# Reading a minibinder's interface with a cupin protein

The binder covers a largely hydrophobic face of β-strands, edged by loops and a short helix, on a quercetin dioxygenase-like cupin family protein from Actinomycetes. The binder has three helices and 63 residues. All structures and binding outcomes here are computed by a predictive model, not measured.

Target sequence: MRYTYEPQTEDSYKPEYGVRIRRFTELLAKTGPANTKLGSAVSYIQPGESVQEHQHPVTELLFLINGKARVRVEDTVQEMSEGDVIVIEGDQVHQVSNAGDEPIRFFSFWWSEPEK

Starting binder: DPKLELFRQIERQLDQFFATMARDPGSDLGKYFAKSGGSPSERRAAVMRRILDAIAEVLLRRQ

Each mutant is built on, and compared with, the best design so far, called the template. Changed residues always belong to the binder, and the partners they touch belong to the target.

## Mutant 1

What follows from Gln9→Glu and Gln13→Asn in helix 1, Arg50→Lys in helix 3 and Arg62→Gly in the tail? Gln9 hydrogen-bonds to Thr36, Gln13 to Leu28's backbone and Arg50 to Gly83's backbone. Arg50 also pairs with Asp84, while Arg62 has no steady partner.

Predicted binding is stronger, and this mutant becomes the template. Glu9 only grazes the Pro33 loop, Asn13 rests on Leu38, and Lys50 keeps the Gly83 bond without the salt bridge. These thinner contacts do not explain the gain.

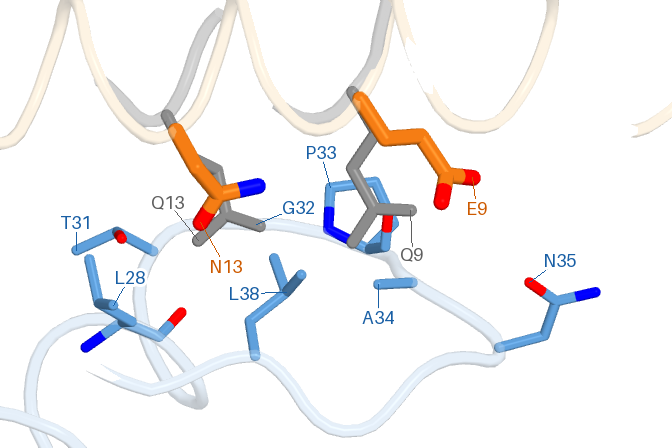
Gln13→Asn and Gln9→Glu near target Leu28, Pro33 and Leu38, with old side chains gray, new ones orange and target residues blue. Throughout, dashed lines are the polar contacts of just the one model drawn; the description keeps to bonds found in a majority of the models.

## Mutant 2

How do Ile10→Leu, Met21→His, Leu29→Phe and Val47→Tyr fare? Ile10 touches Phe109 and Trp111, and Met21 touches Tyr5 and Phe24. Leu29, in helix 2, meets Ile65 and Phe107, while Val47, in helix 3, meets Phe63.

Predicted binding is far weaker. Phe29 and Tyr47 add contacts, but His21 scarcely reaches the target and binder Ile51 loses Phe107. The larger rings may lift neighboring residues off the sheet.

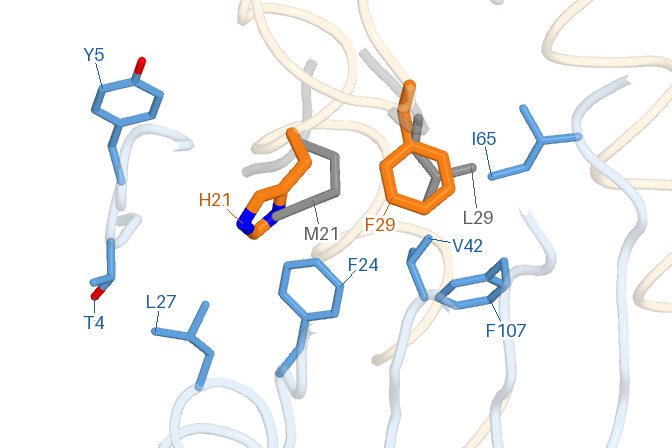
Leu29→Phe and Met21→His with target Tyr5, Phe24, Val42, Ile65 and Phe107.

## Mutant 3

What about Glu9→Arg, Ser27→Lys, Asp28→Gln and Leu59→Met? Asp28, in helix 2, hydrogen-bonds to Gln8 and Tyr13 and pairs with Arg105. The other three only brush the target.

By the model, this mutant is much less likely to bind, and it has no reliable placement. Losing the negative charge beside target Arg105 is a plausible cause.

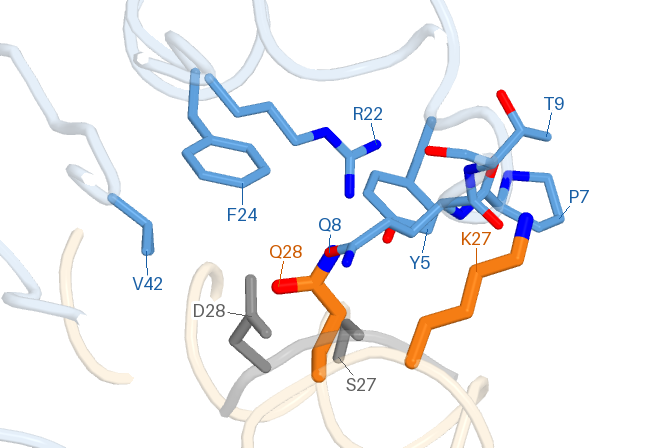
Asp28→Gln and Ser27→Lys, overlaid on the template's pose, near target Tyr5, Gln8 and Val42.

## Mutant 4

What happens with Pro2→Trp, Leu6→Asn, Leu14→Phe and Leu59→Trp? In helix 1, Pro2 touches Pro114, Leu6 touches Thr36, Trp111 and Pro114, and Leu14 lies on Phe107 and Phe109. Leu59 grazes Trp111.

Predicted binding weakens sharply, leaving the pose uncertain. Asn6 brings a polar amide to a greasy patch, and the new rings may not fit.

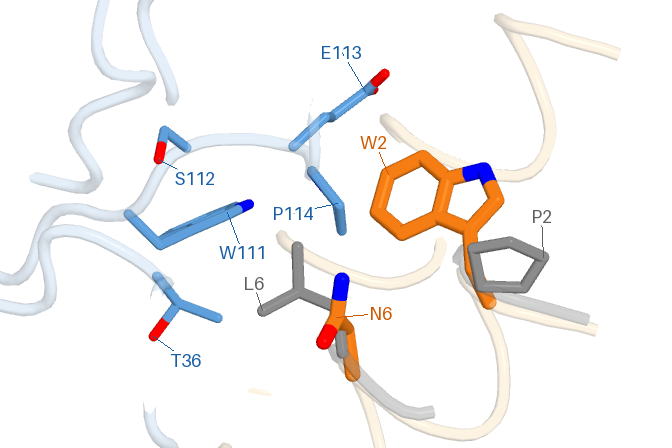
Leu6→Asn and Pro2→Trp beside target Thr36, Trp111 and Pro114.

## Mutant 5

How does the binder respond to Glu9→Asp, Tyr32→Pro, Lys35→Trp and Lys50→Asp? Glu9 grazes Pro33, and Tyr32, in helix 2, covers Phe63, Ile65 and Glu82. Lys35, in a loop, pairs with Glu82, and Lys50 bonds to Gly83.

It is far less likely to bind, by the model. Asp9 gains hydrogen bonds to Thr31 and Gly32, and Trp35 reaches Phe63, but Pro32 and Asp50 lose steady contact. Proline may disrupt helix 2, and removing both lysines probably suits the acidic Glu82–Asp84 stretch poorly.

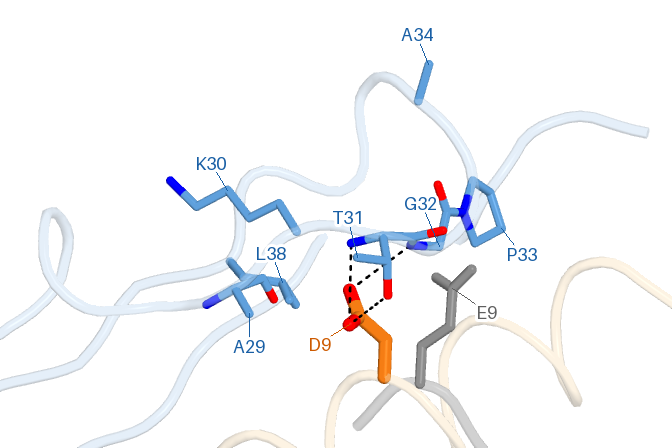
Glu9→Asp beside target Thr31, Gly32 and Pro33.

## Mutant 6

What comes of Pro2→Phe, Glu9→Ile, Leu29→Ser and Ala54→Met? Pro2 touches Pro114, Glu9 skims Pro33, Leu29 sits on Ile65 and Phe107, and Ala54, in helix 3, skims Leu61, Val85 and Val87.

Predicted binding is much weaker, and the model cannot place the binder with confidence. Serine probably leaves a hydrophobic spot uncovered, while methionine may crowd the sheet.

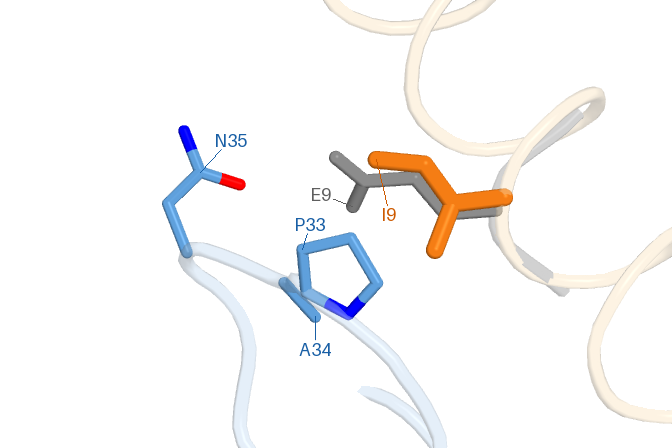
Glu9→Ile, overlaid on the template's pose, near target Pro33, Ala34 and Asn35.

## Mutant 7

Consider Leu6→Val, Val58→Ala, Leu59→Met and Arg61→Tyr. Leu6 reaches Thr36, Trp111 and Pro114, and Leu59 grazes the last two. Near the binder's C-terminus, Val58 touches Val87 and Glu89, and Arg61 pairs with Glu89. What is the effect?

The model makes binding far less likely. Val6 no longer reaches Trp111, and neither Ala58 nor Tyr61 holds Glu89. Both ends of the binder appear to loosen.

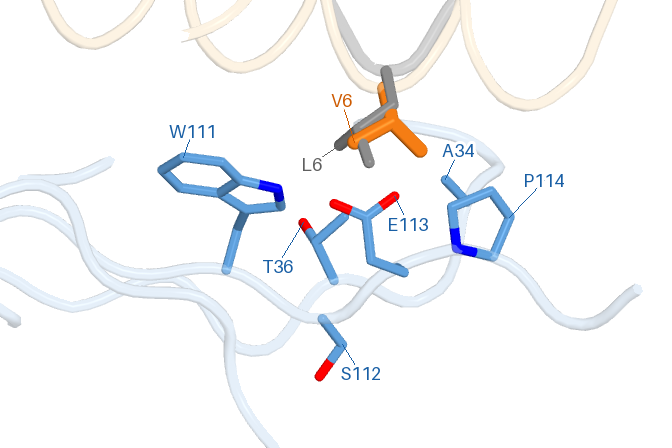
Leu6→Val with target Ala34, Thr36, Trp111 and Pro114.

## Mutant 8

Where do Leu6→Arg, Glu9→Arg, Leu14→Tyr and Leu29→Val lead? Glu9 skims Pro33, while the leucines cover Trp111, Phe107, Phe109 and Ile65 between them.

Predicted binding falls steeply, with no dependable pose. A charge, a hydroxyl-bearing ring and a shorter side chain may each match these nonpolar spots less well than leucine.

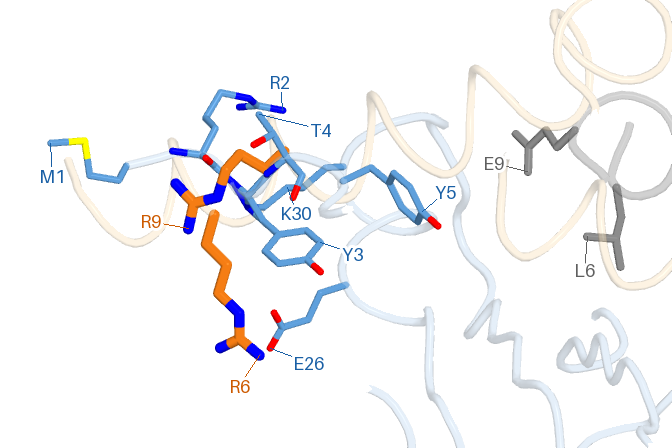
Leu6→Arg and Glu9→Arg, overlaid on the template's pose, with target Arg2, Tyr3, Tyr5 and Glu26.

## Mutant 9

What do Glu9→Tyr, Asp24→Tyr, Asp28→Trp and Val58→Ile do? Asp24, in a loop, hydrogen-bonds to Tyr5 and Gln8's backbone, and Asp28 engages Gln8, Tyr13 and Arg105. Glu9 brushes Pro33, and Val58 meets Val87 and Glu89.

This mutant is much less likely to bind, by the model, and its position is unresolved. Bulky rings probably cannot reproduce the aspartates' compact polar network.

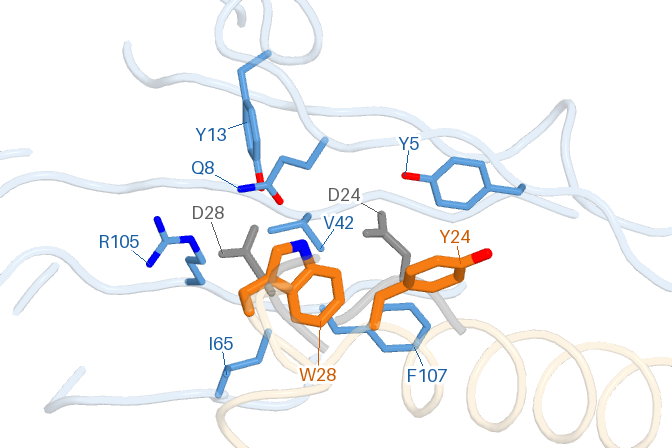
Asp28→Trp and Asp24→Tyr near target Tyr5, Gln8, Tyr13 and Arg105.

## Mutant 10

How about Lys3→Glu, Leu14→Asp, Tyr32→Lys and Lys50→Arg? Lys3 touches Pro114, Leu14 touches Phe107 and Phe109, Tyr32 covers Phe63 and Ile65, and Lys50 bonds to Gly83.

Far weaker binding is predicted, without a trustworthy pose. Burying charges at positions 14 and 32 is the likeliest cost. Arg50 is a lesser suspect, since the starting binder carries it.

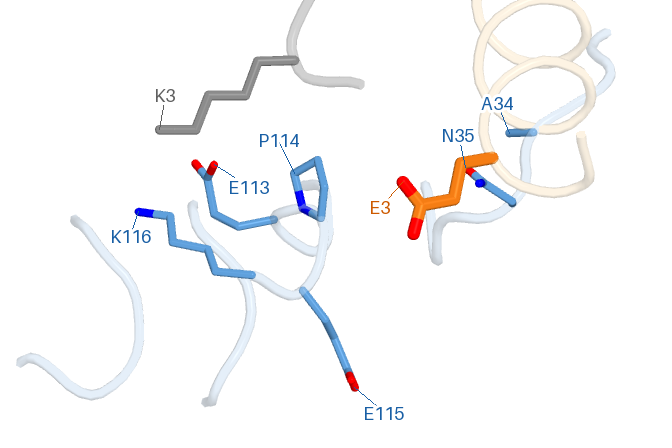
Lys3→Glu, overlaid on the template's pose, near target Glu113, Pro114 and Glu115.

## Mutant 11

What results from Leu6→Phe, Leu29→Ile, Ile51→Val and Ile55→Leu? Leu6 meets Trp111, and Leu29 meets Ile65 and Phe107. In helix 3, Ile51 covers Leu61, Phe63 and Phe107, and Ile55 covers Leu61 and Trp111.

Predicted binding is much weaker, although every change stays hydrophobic. Phe6 keeps its partners, but Ile29 shifts to Val42, Val51 retains only Leu61, and Leu55 only Trp111. Side-chain shape seems to matter on this sheet.

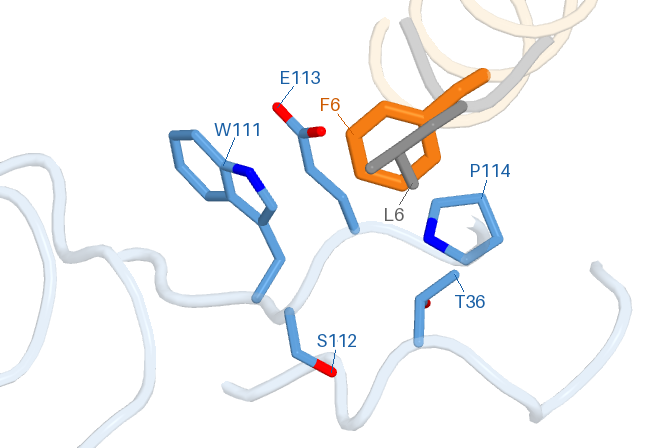
Leu6→Phe against target Thr36, Trp111 and Pro114.

## Mutant 12

How do Leu6→Trp, Glu9→Leu, Leu29→Val and Tyr32→Val turn out? Leu6 touches Thr36, Trp111 and Pro114, and Glu9 grazes Pro33. Leu29 and Tyr32 together cover Phe63, Ile65 and Phe107.

The model rates binding as far less likely. Trp6 and Leu9 settle on Pro33, but Val29 loses steady contact and Val32 keeps only Ile65. The valines are probably too short to anchor helix 2.

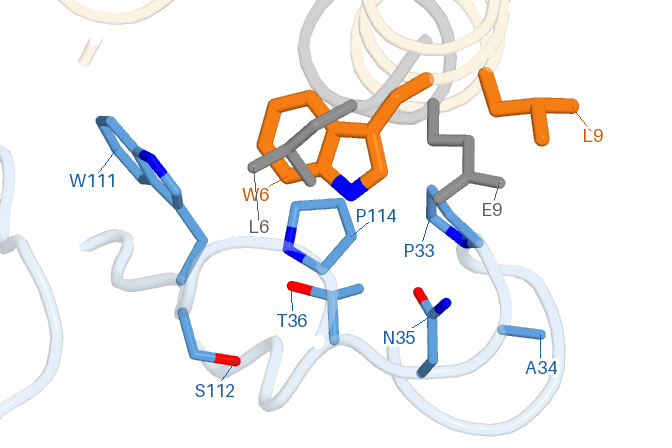
Leu6→Trp and Glu9→Leu near target Pro33, Thr36 and Trp111.

## Mutant 13

What is the effect of Leu6→Ile, Asn13→His, Lys50→Met and Ile51→Met? Leu6 touches Thr36, Trp111 and Pro114, Asn13 touches Leu38, Lys50 bonds to Gly83, and Ile51 lies on Leu61, Phe63 and Phe107.

Predicted binding drops a long way. His13 and Met51 keep their partners, but Ile6 holds only Pro114 and Met50 cannot make the Gly83 bond. Binder Phe18, Met21 and Asp24 also lose contacts, suggesting a wider shift.

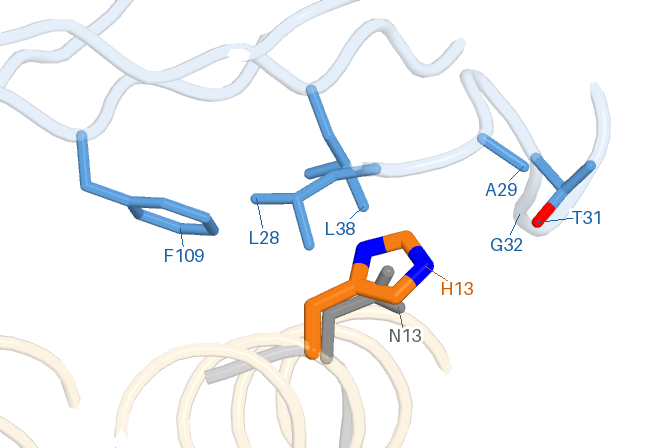
Asn13→His among target Leu28, Thr31, Leu38 and Phe109.

## Mutant 14

What happens with Phe17→Ile, Met21→Glu, Tyr32→Phe and Glu57→Arg? In helix 1, Phe17 touches Phe24, Leu27, Leu28 and Phe107, and Met21 touches Tyr5 and Phe24. Tyr32 covers Phe63, Ile65 and Glu82, while Glu57 has no steady partner.

By the model, this mutant is more likely to bind, and it becomes the template. Ile17 meets Phe24, Phe107 and Phe109, Glu21 forms a salt bridge with Arg22, Phe32 keeps its partners, and Arg57 stays free. Binder Asn13 now reaches Leu28 and Phe109. The smaller Ile17 may let helix 1 settle closer, though no change is tested alone.

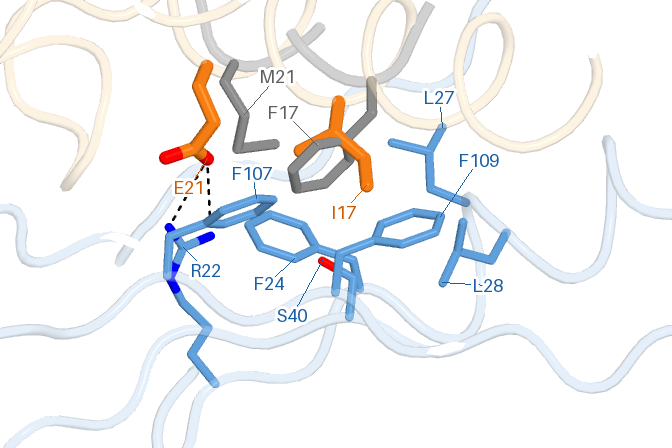
Phe17→Ile and Met21→Glu with target Arg22, Phe24, Phe107 and Phe109.

## Mutant 15

What follows from Glu9→Lys, Leu14→Ala, Glu21→Met and Val47→Ile? Glu9 now lies against Gly32, Pro33, Thr36 and Leu38. Leu14 covers Phe107 and Phe109, Glu21 pairs with Arg22, and Val47 touches Phe63.

Predicted binding is far weaker. Ile47 keeps Phe63, but Lys9 holds only Pro33, Ala14 loses contact and Met21 gives up the salt bridge. A gap over the target's phenylalanines probably contributes.

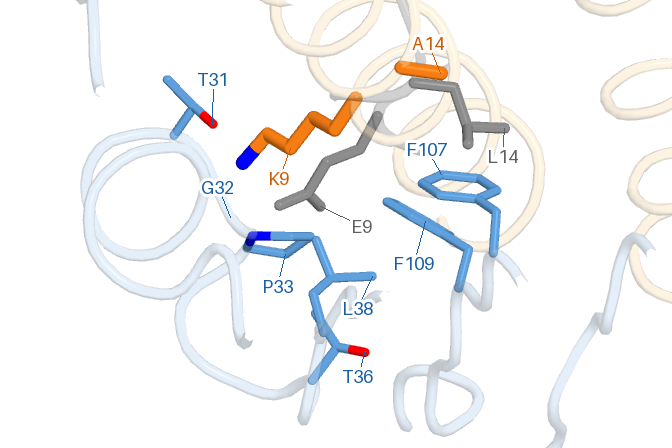
Glu9→Lys and Leu14→Ala with target Pro33, Leu38, Phe107 and Phe109.

## Mutant 16

How do Leu14→Ile, Phe18→Tyr, Lys50→Glu and Ile51→Met fare? Leu14, Phe18 and Ile51 all touch Phe107, and Lys50 bonds to Gly83 and rests on Val85.

The mutant is less likely to bind, by the model. Ile14, Tyr18 and Met51 keep their partners, but Glu50 loses the Gly83 bond. Its carboxylate cannot donate a hydrogen bond and may be repelled by target Asp84.

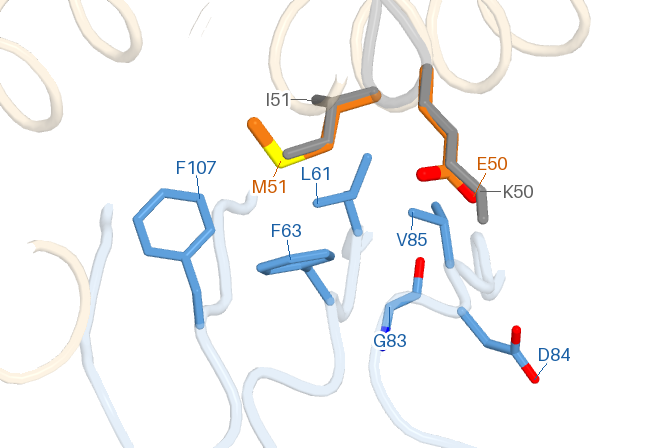
Ile51→Met and Lys50→Glu with target Leu61, Phe63, Gly83, Asp84 and Val85.

## What this target wants

Mutant 14 is the best design, with a confidently modelled interface and stronger predicted binding than the starting binder. It carries Gln9→Glu, Gln13→Asn, Phe17→Ile, Met21→Glu, Tyr32→Phe, Arg50→Lys, Glu57→Arg and Arg62→Gly.

Final binder: DPKLELFREIERNLDQIFATEARDPGSDLGKFFAKSGGSPSERRAAVMRKILDAIARVLLRGQ

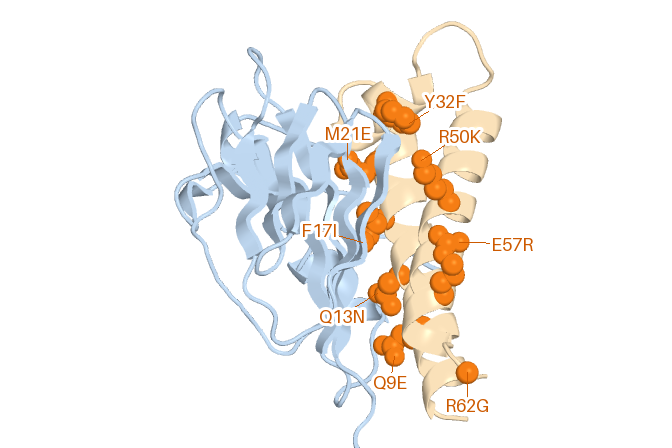
The final complex, with the target pale blue, the binder pale orange and side chains that differ from the start as orange spheres.

Because changes always come in groups, these preferences are inferences. The predictions favor closely fitted hydrophobic side chains over target Leu61, Phe63, Ile65, Phe107, Phe109 and Trp111. On the binder, that means leucine at 6, 14 and 29, isoleucine at 10, 17, 51 and 55, and an aromatic ring at 32.

Around the rim, they favor complementary polar groups. Binder Glu21 and Asp28 face target Arg22 and Arg105, binder Lys35 and Arg61 pair with target Glu82 and Glu89, and binder Lys50 bonds to the backbone of target Gly83. Binder Glu9 and Asn13 lie along the target's Leu28–Leu38 stretch.

The predictions disfavor charges on the hydrophobic sheet, bulky rings in place of the binder's aspartates, proline in helix 2 and an acid at position 50. Even similar replacements for binder Leu6, Leu14 or Leu29 appear only in mutants with weaker predicted binding.